Nanobody design against a Micrococcaceae plasmid maintenance system killer protein

This site on the plasmid maintenance system killer protein from Micrococcaceae posed a problem of mixed chemistry. Hydrophobic side chains (leucine, methionine and isoleucine) lay among acidic residues and beside a polar, lysine-bearing loop. A binder had to cover the nonpolar surface without leaving nearby polar groups unpartnered.

Target sequence: MKVYSTNKKLAKAAASAAEAKKLYGADVGKALGLRIKQLHSARMISDLTGSTGKWAPKKHNLKGMYAAHVTPNYRLLVEFNDDETVANLIDIVDYH

Starting nanobody: EVQLVESGGGLVQAGGSLRLSCVASGIPVSNRILAWYRQPPGNERDWVATISFLHRNYADSVKGRFTVSRDNAKNTLYLQMNSLEPEDTATYYCWDVLLDIWGQGTLVTVSS

Predicted starting complex, target first:
């Protein structure tokens, strides 16, 4: 899929492994890089949910929204278009 | 401090139109995933609409009648309600999905 971000910090981190490490630290930055590589290689959402990262859909009122694990305490929130060709990196959020 | 304040509720006849506003402070609405919920008298809050970066999504009961939008210059979320029915009578709330912050609500009454 094509990957972009409406979050400026995430956009910088998605463009470079060095920026990901600088902005999010070694562990989160490395895990974020792995999730972004999965997104680039995926043809559809089912390629992600059948793979590592524990990709799970959000509630039905958040259409196209999924979360993936980046560390035990943090999740990557991603929005997909209906055609499953574009992924928007929304935020990295604290797990509850 | 982040706050959401709804306004524009009132009494309207069935078939009429009303536009609700939700003014945000402390955050720009352009960078948020925002939703409208409603609570009919004596019932739980029901989802109405969500505006995200790639989607505007609606409950089946309001599709084609309601439109969610935002005005970044006014830092305001809107709900345009057309073809109102008595079952649309409720207190309407806006909600920031990620911050889990609610407004205080605005009452809409639709008379037959």
């Amino acid at each position: 899929m094509k990957v972009y971000s409406t979050n400026k910090k995430l956009a910088k981190a998605a463009a470079s492994a060095a920026e990901a490490k600088k902005l999010y630290g070694a562990d989160v930055g490395k895990a974020l890089g792995l999730r972004i590589k999965q997104l680039h290689s995926a043809r559809m959402i089912s390629d992600l949910t059948g793979s590592t990262g524990k990709w799970a859909p959000k509630k039905h009122n958040l259409k196209g929204m999924y979360a993936a694990h980046v560390t035990p305490n943090y999740r990557l929130l991603v929005e997909f278009n209906d055609d499953e060709t574009v992924a928007n990196l929304i935020d990295i959020v604290d797990y509850h | 401090e982040v706050q959401l304040v709804e306004s524009g509720g009132g009494l309207v006849q069935a078939g009429g139109s009303l536009r609700l506003s939700c003014v945000a402070s402390g955050i720009p609405v352009s960078n948020r995933i925002l939703a409208w919920y409603r609570q009919p008298p004596g019932n739980e809050r029901d989802w109405v609409a969500t505006i995200s970066f790639l989607h505007r999504n609606y409950a089946d009961s309001v599709k084609g009648r309601f439109t969610v939008s935002r005005d970044n210059a006014k830092n305001t979320l809107y709900l345009q309600m057309n073809s109102l029915e008595p079952e649309d009578t409720a207190t309407y709330y806006c909600w920031d999905v990620l911050l889990d912050i609610w407004g205080q609500g605005t009452l809409v009454t639709v008379s037959s």

Residues are numbered sequentially along each chain, not by an antibody scheme. All structures and binding outcomes were computed, and none was measured.

At the start, the binder's CDR2 lay along the target's Glu79 and the loop from His60 to Lys63. Framework residues met target Asn61, while CDR1 and CDR3 touched hydrophobic side chains.

Step 1. With tyrosine in place of Val97 in CDR3, the binder's predicted hold on the target tightened. Valine had touched only target Leu62, whereas the ring also reached Leu77. The wider hydrophobic coverage probably outweighed the loss of a hydrogen bond from binder His55 to the target's Phe80 backbone. This became the working design.

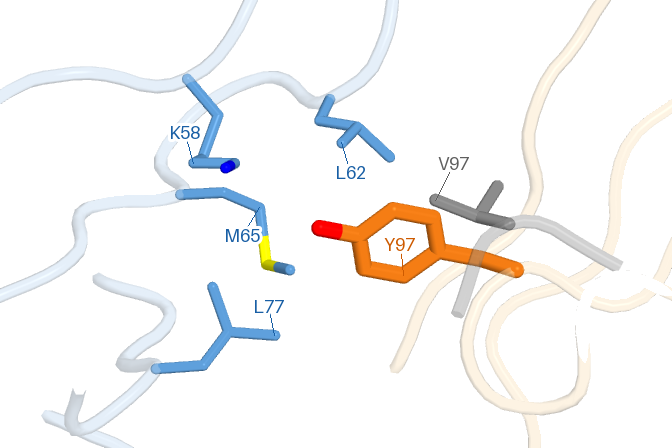
Tyrosine (orange) in place of Val97 (gray), with target Lys58, Leu62, Met65 and Leu77 (blue). The close-ups each come from a single predicted structure, whose polar contacts are dashed; only those that persist from model to model count as bonds in the text.

Step 2. Valine in place of Leu54 in CDR2 severely compromised the predicted affinity. Leucine had rested against target Glu79, Phe80 and Asn81. Valine kept the backbone hydrogen bond to Glu79 but packed only against Asn81, apparently too short to fill the space. The pose shifted, and binder Phe53 left target Thr6 and Ile90. Leu54 stayed.

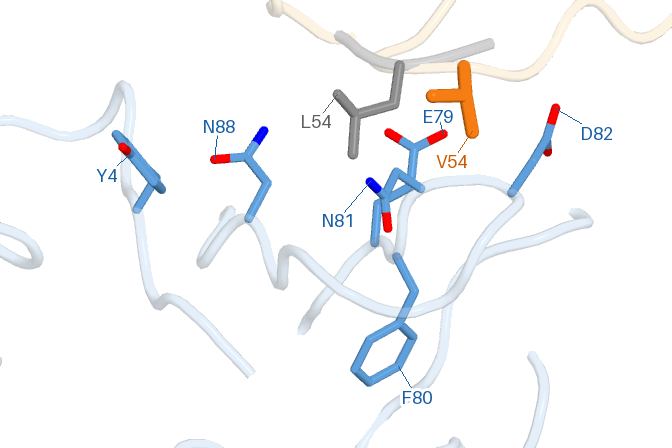
Valine in place of Leu54, with target Glu79, Phe80 and Asn81.

Step 3. Arginine in place of His55 in CDR2 was a setback for predicted binding. Histidine had hydrogen-bonded to the target's Glu79, Asp82 and Lys63 backbone. Arginine formed a salt bridge with Asp82 and bonded to the Phe80 and Asn81 backbone, but gave up Glu79 and the Lys63 bond. The new charge pair seemingly did not repay those losses, and His55 was kept.

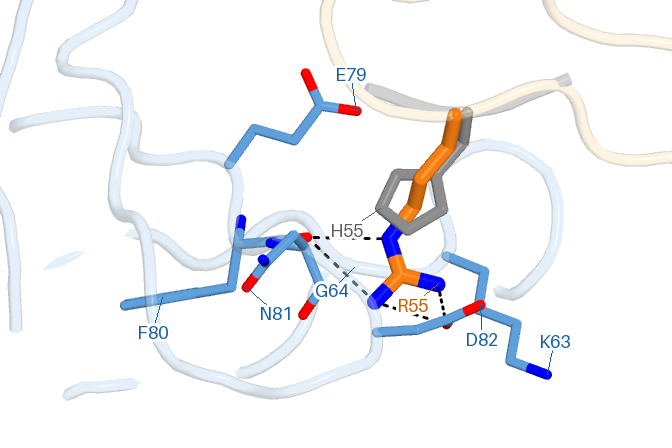
Arginine in place of His55, with target Lys63, Glu79 and Asp82.

Step 4. With leucine in place of Asn31 in CDR1, the binder was predicted to outbind the working design. Asparagine had made no steady contact, and leucine only grazed target Thr6, while binder Ile33 left target Met65. These contacts did not explain the gain. Leu31 joined Tyr97 in the working design, in which Ile33 rested on target Ile90 and His55 again reached the target's Phe80 backbone.

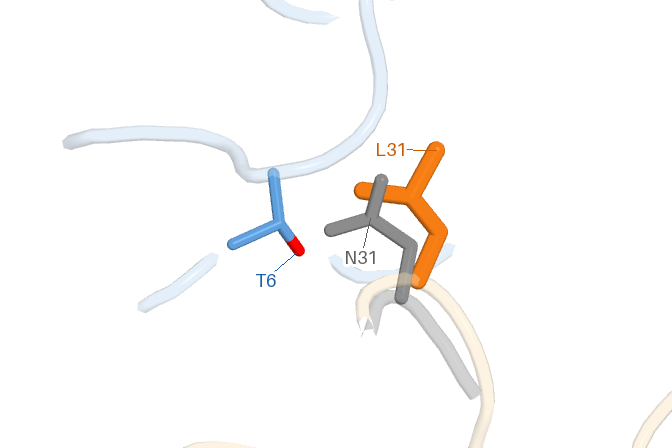
Leucine in place of Asn31, with target Thr6.

Step 5. With asparagine in place of His55, the modelled hold loosened. The amide kept hydrogen bonds to the target's Glu79 and Phe80 backbone, but lost Asp82, the Lys63 backbone and the ring's packing. A smaller polar group appeared to do only part of histidine's job, and it was not adopted.

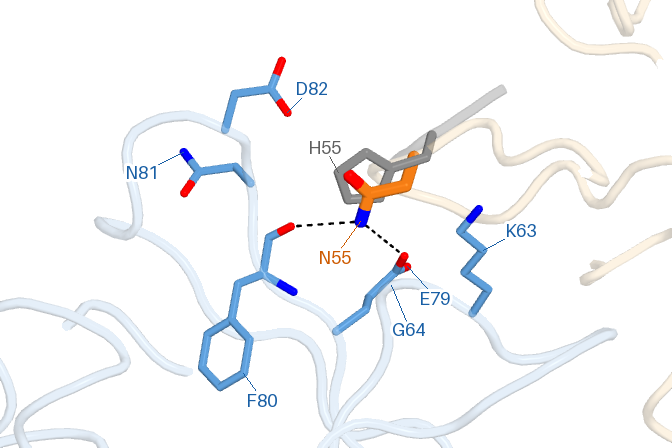
Asparagine in place of His55, with target Lys63, Glu79, Phe80 and Asp82.

Step 6. Glutamine in place of Tyr97 gave a far weaker predicted affinity. It still touched target Leu62 but, like the original valine, missed Leu77. A flexible, polar side chain was probably a poor cover for these leucines. Tyr97 remained.

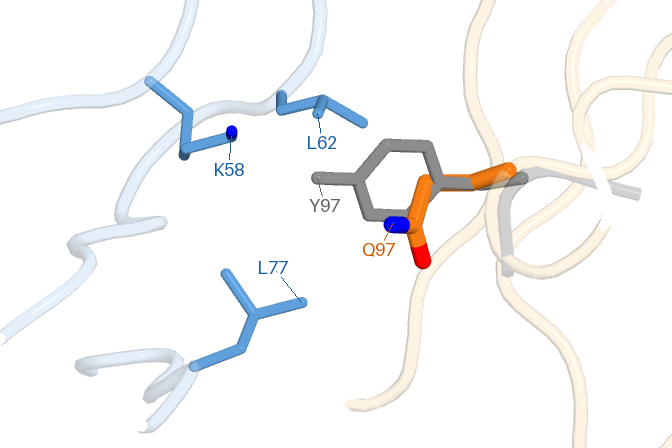
Glutamine in place of Tyr97, with target Leu62 and Leu77.

Step 7. Arginine in place of Ile33 in CDR1 was a major setback for computed binding. The side chain moved from target Ile90 to Met65 and found no salt bridge. Binder Phe53 also lost Ile90, and binder Thr50 and His55 lost hydrogen bonds to the target's loop backbone. A long, charged residue seemed to disrupt this hydrophobic spot, and Ile33 was retained.

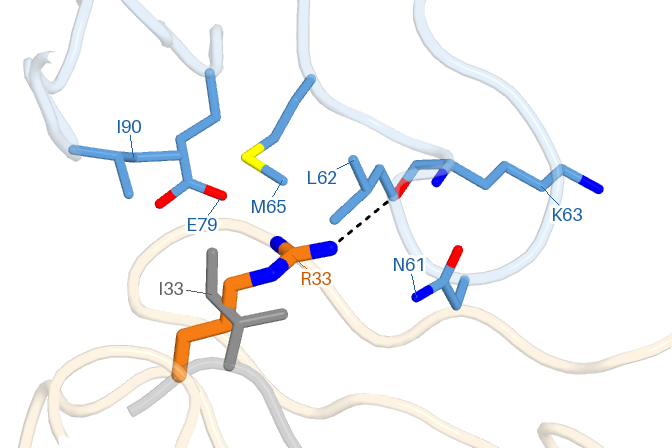
Arginine in place of Ile33, with target Met65 and Ile90.

Step 8. Carrying lysine in place of Leu54, the binder was predicted to fall far behind the working design. No reliable pose emerged, so nothing could be compared with leucine's contacts along target Glu79 to Asn81. Nearby acidic residues evidently did not make a positive charge welcome here, and the mutation was dropped.

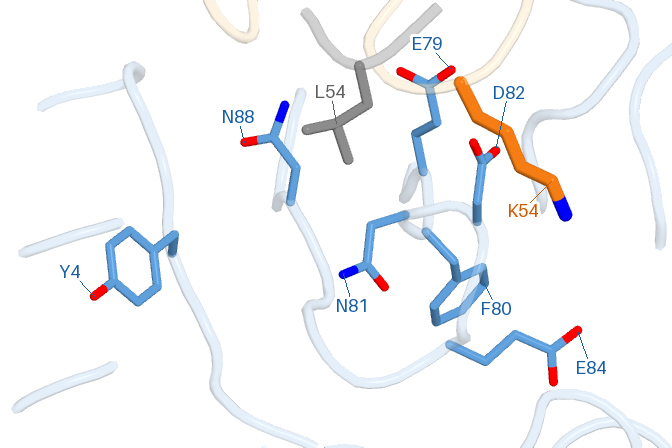
Lysine in place of Leu54, with target Glu79, Asn81, Asp82 and Glu84.

Step 9. With leucine in place of His55, the predicted hold loosened sharply. Leucine touched only target Gly64, and all of histidine's hydrogen bonds disappeared. This probably left the target's Glu79 and Asp82 short of partners. The working design was unchanged.

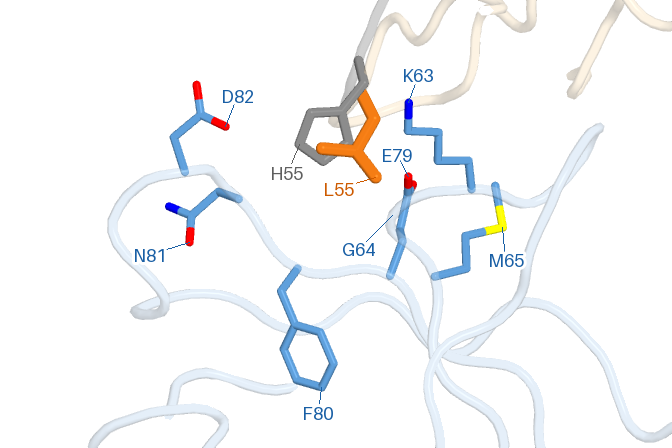
Leucine in place of His55, with target Gly64, Glu79 and Asp82.

Step 10. Serine in place of Asn57 in CDR2 roughly conserved the predicted affinity. It stayed against target Lys63 but lost the hydrogen bond to the His60 backbone, which suggested that this bond contributed little. With no gain, Asn57 stayed.

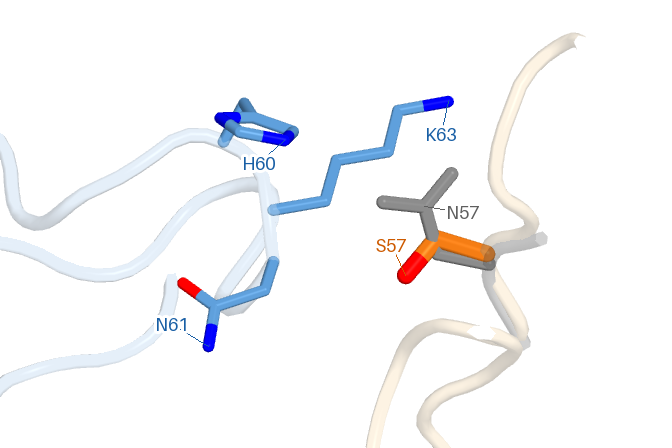
Serine in place of Asn57, with target His60 and Lys63.

Step 11. Isoleucine in place of Leu54 was a setback for modelled binding, though a milder one than valine. It kept the backbone bond to target Glu79 and packed against Glu79 and Asn81, but missed Phe80. Since the two residues are isomers, the position of the branch probably mattered. Leucine was kept.

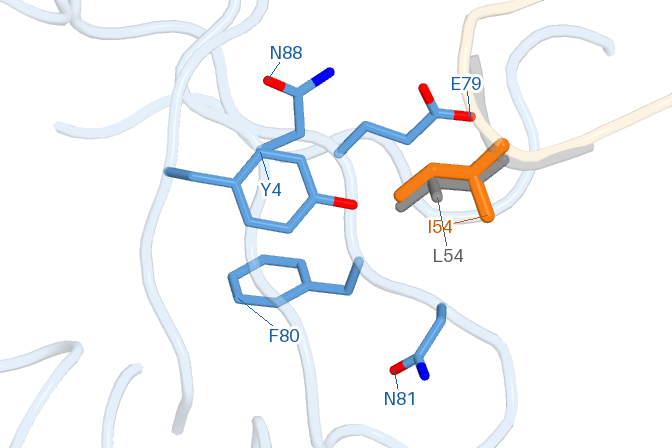
Isoleucine in place of Leu54, with target Glu79, Phe80 and Asn81.

Step 12. With aspartate in place of Leu98 in CDR3, the binder was expected to underperform the working design by a wide margin. Leucine by then lay against target Asp91, so the mutation brought negative charges together. Repulsion was the likely cause, and binder Phe53 and His55 also lost contacts with target Ile90 and Lys63, respectively. The mutation was discarded.

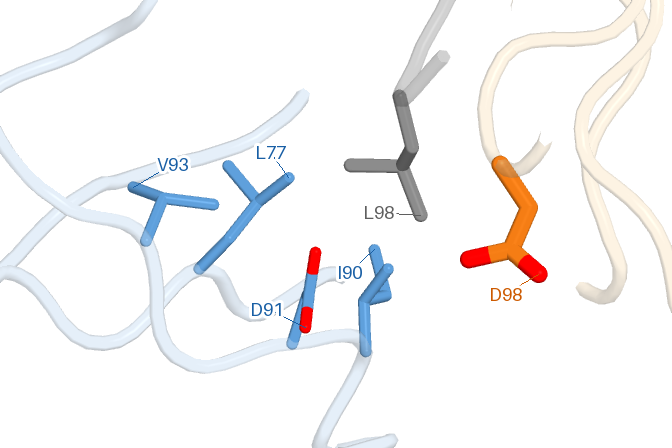
Aspartate in place of Leu98, with target Leu77 and Asp91.

Step 13. With tyrosine in place of Phe53 in CDR2, the computed hold weakened. The ring kept target Thr6 and gained Tyr4, but lost Ile90 and the backbone hydrogen bond to Glu79. Accommodating the hydroxyl may have displaced both ring and backbone. Phe53 remained.

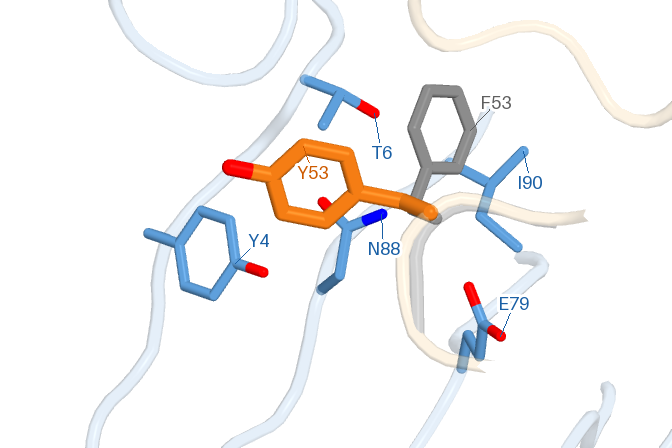
Tyrosine in place of Phe53, with target Tyr4, Thr6, Glu79 and Ile90.

Step 14. Aspartate in place of Pro28 in CDR1 left the predicted affinity about the same. Neither residue made steady contact with the target, which probably explained the tolerance for a charge. The mutation was not carried forward.

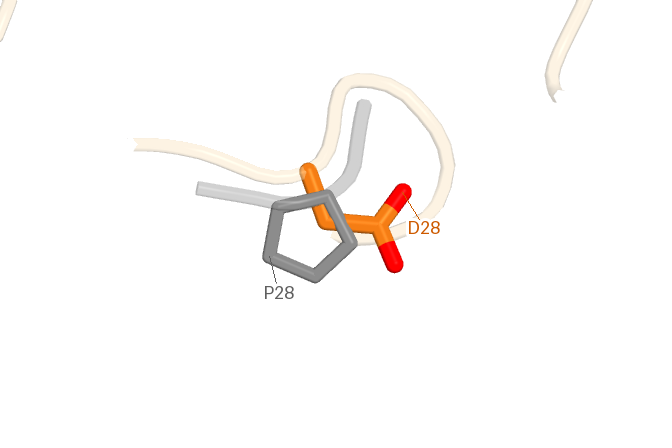
Aspartate in place of Pro28, with no target residue close enough to be drawn.

Step 15. Phenylalanine in place of Ile33 was a large setback for predicted binding. The ring added target Leu62 and Met65 to the Ile90 contact. However, binder Phe53 lost Ile90, binder His55 lost target Lys63, and the binder's own Lys63 came near that like-charged residue. As with arginine, extra bulk seemed to unsettle the neighbours, so Ile33 stayed.

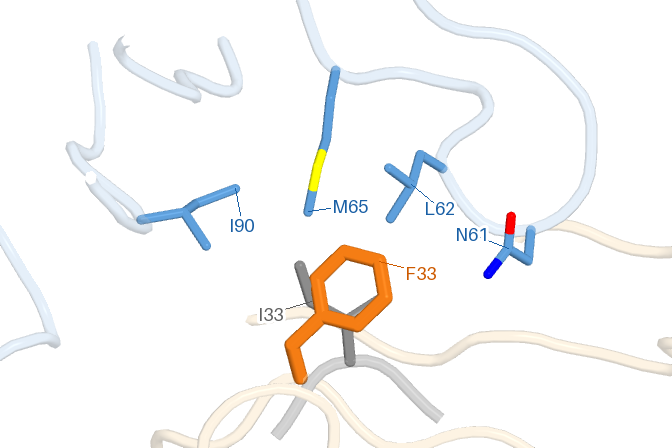
Phenylalanine in place of Ile33, with target Leu62, Met65 and Ile90.

Step 16. Bearing phenylalanine in place of His55, the binder was predicted to trail the working design badly. The ring lay against target Gly64, Met65 and Glu79 but made no hydrogen bonds. Both nonpolar replacements had fared worse than the polar ones, suggesting that histidine's nitrogens mattered more than its aromatic shape. His55 was retained.

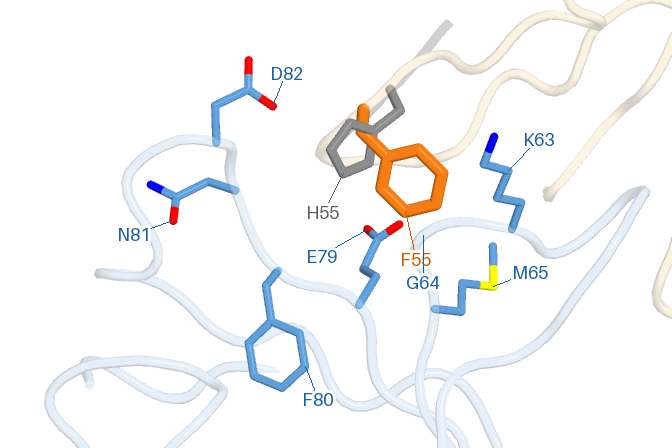
Phenylalanine in place of His55, with target Gly64, Met65, Glu79 and Asp82.

Step 17. With isoleucine in place of Leu98, the predicted hold loosened. Both residues lay against target Asp91, and binder Ile33 regained target Met65, so the contacts offered no clear reason for the loss. Leu98 stayed.

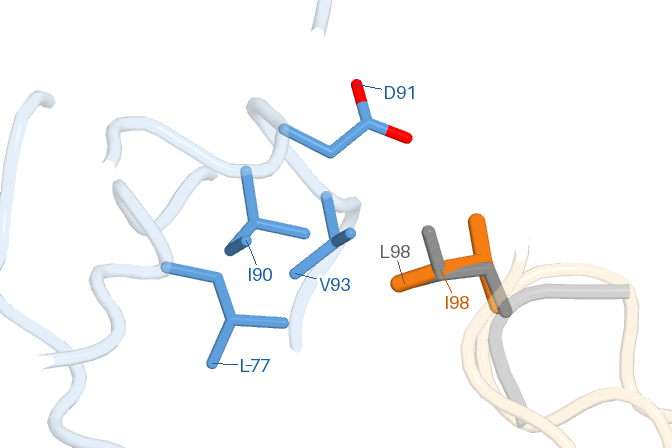
Isoleucine in place of Leu98, with target Leu77, Ile90 and Asp91.

The best design was the one from step 4, with tyrosine in place of Val97 and leucine in place of Asn31. It was predicted to bind far better than the starting nanobody, with a confidently modelled interface.

Final nanobody: EVQLVESGGGLVQAGGSLRLSCVASGIPVSLRILAWYRQPPGNERDWVATISFLHRNYADSVKGRFTVSRDNAKNTLYLQMNSLEPEDTATYYCWDYLLDIWGQGTLVTVSS

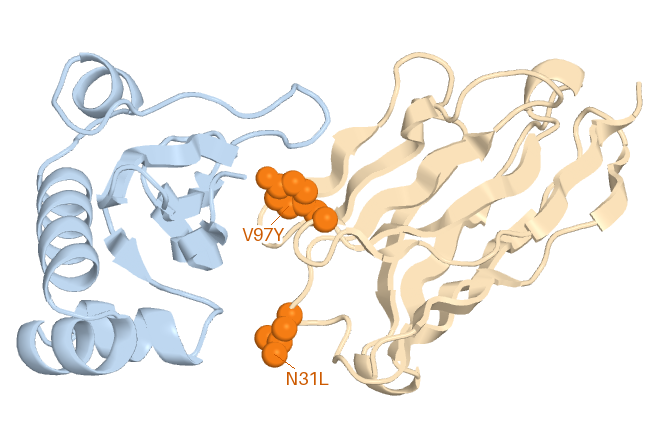
The final complex, with the target in pale blue, the binder in pale orange and the side chains that differ from the start as orange spheres.

For this target, the predictions favored a CDR2 fitted closely around the target's Glu79. Binder position 53 preferred phenylalanine against target Thr6 and Ile90, and position 54 preferred leucine reaching Phe80. Position 55 did best with histidine linking the target's acidic residues and loop backbone. Binder Ser52 also bonded to Glu79, and framework Tyr37, Trp47 and Thr50 held target Asn61, though none of these was varied.

Around that core, the predictions favored tyrosine at binder position 97 across target Leu62 and Leu77, a compact isoleucine at 33 and leucine at 98. Leucine at 31 also helped, for unclear reasons, while positions 28 and 57 each tolerated the one change tried. The predictions argued against bulk at 33, lysine or beta-branching at 54, nonpolar residues at 55, glutamine at 97 and a negative charge facing target Asp91. Added contacts, even a salt bridge, were not favored when they displaced the existing CDR2 network.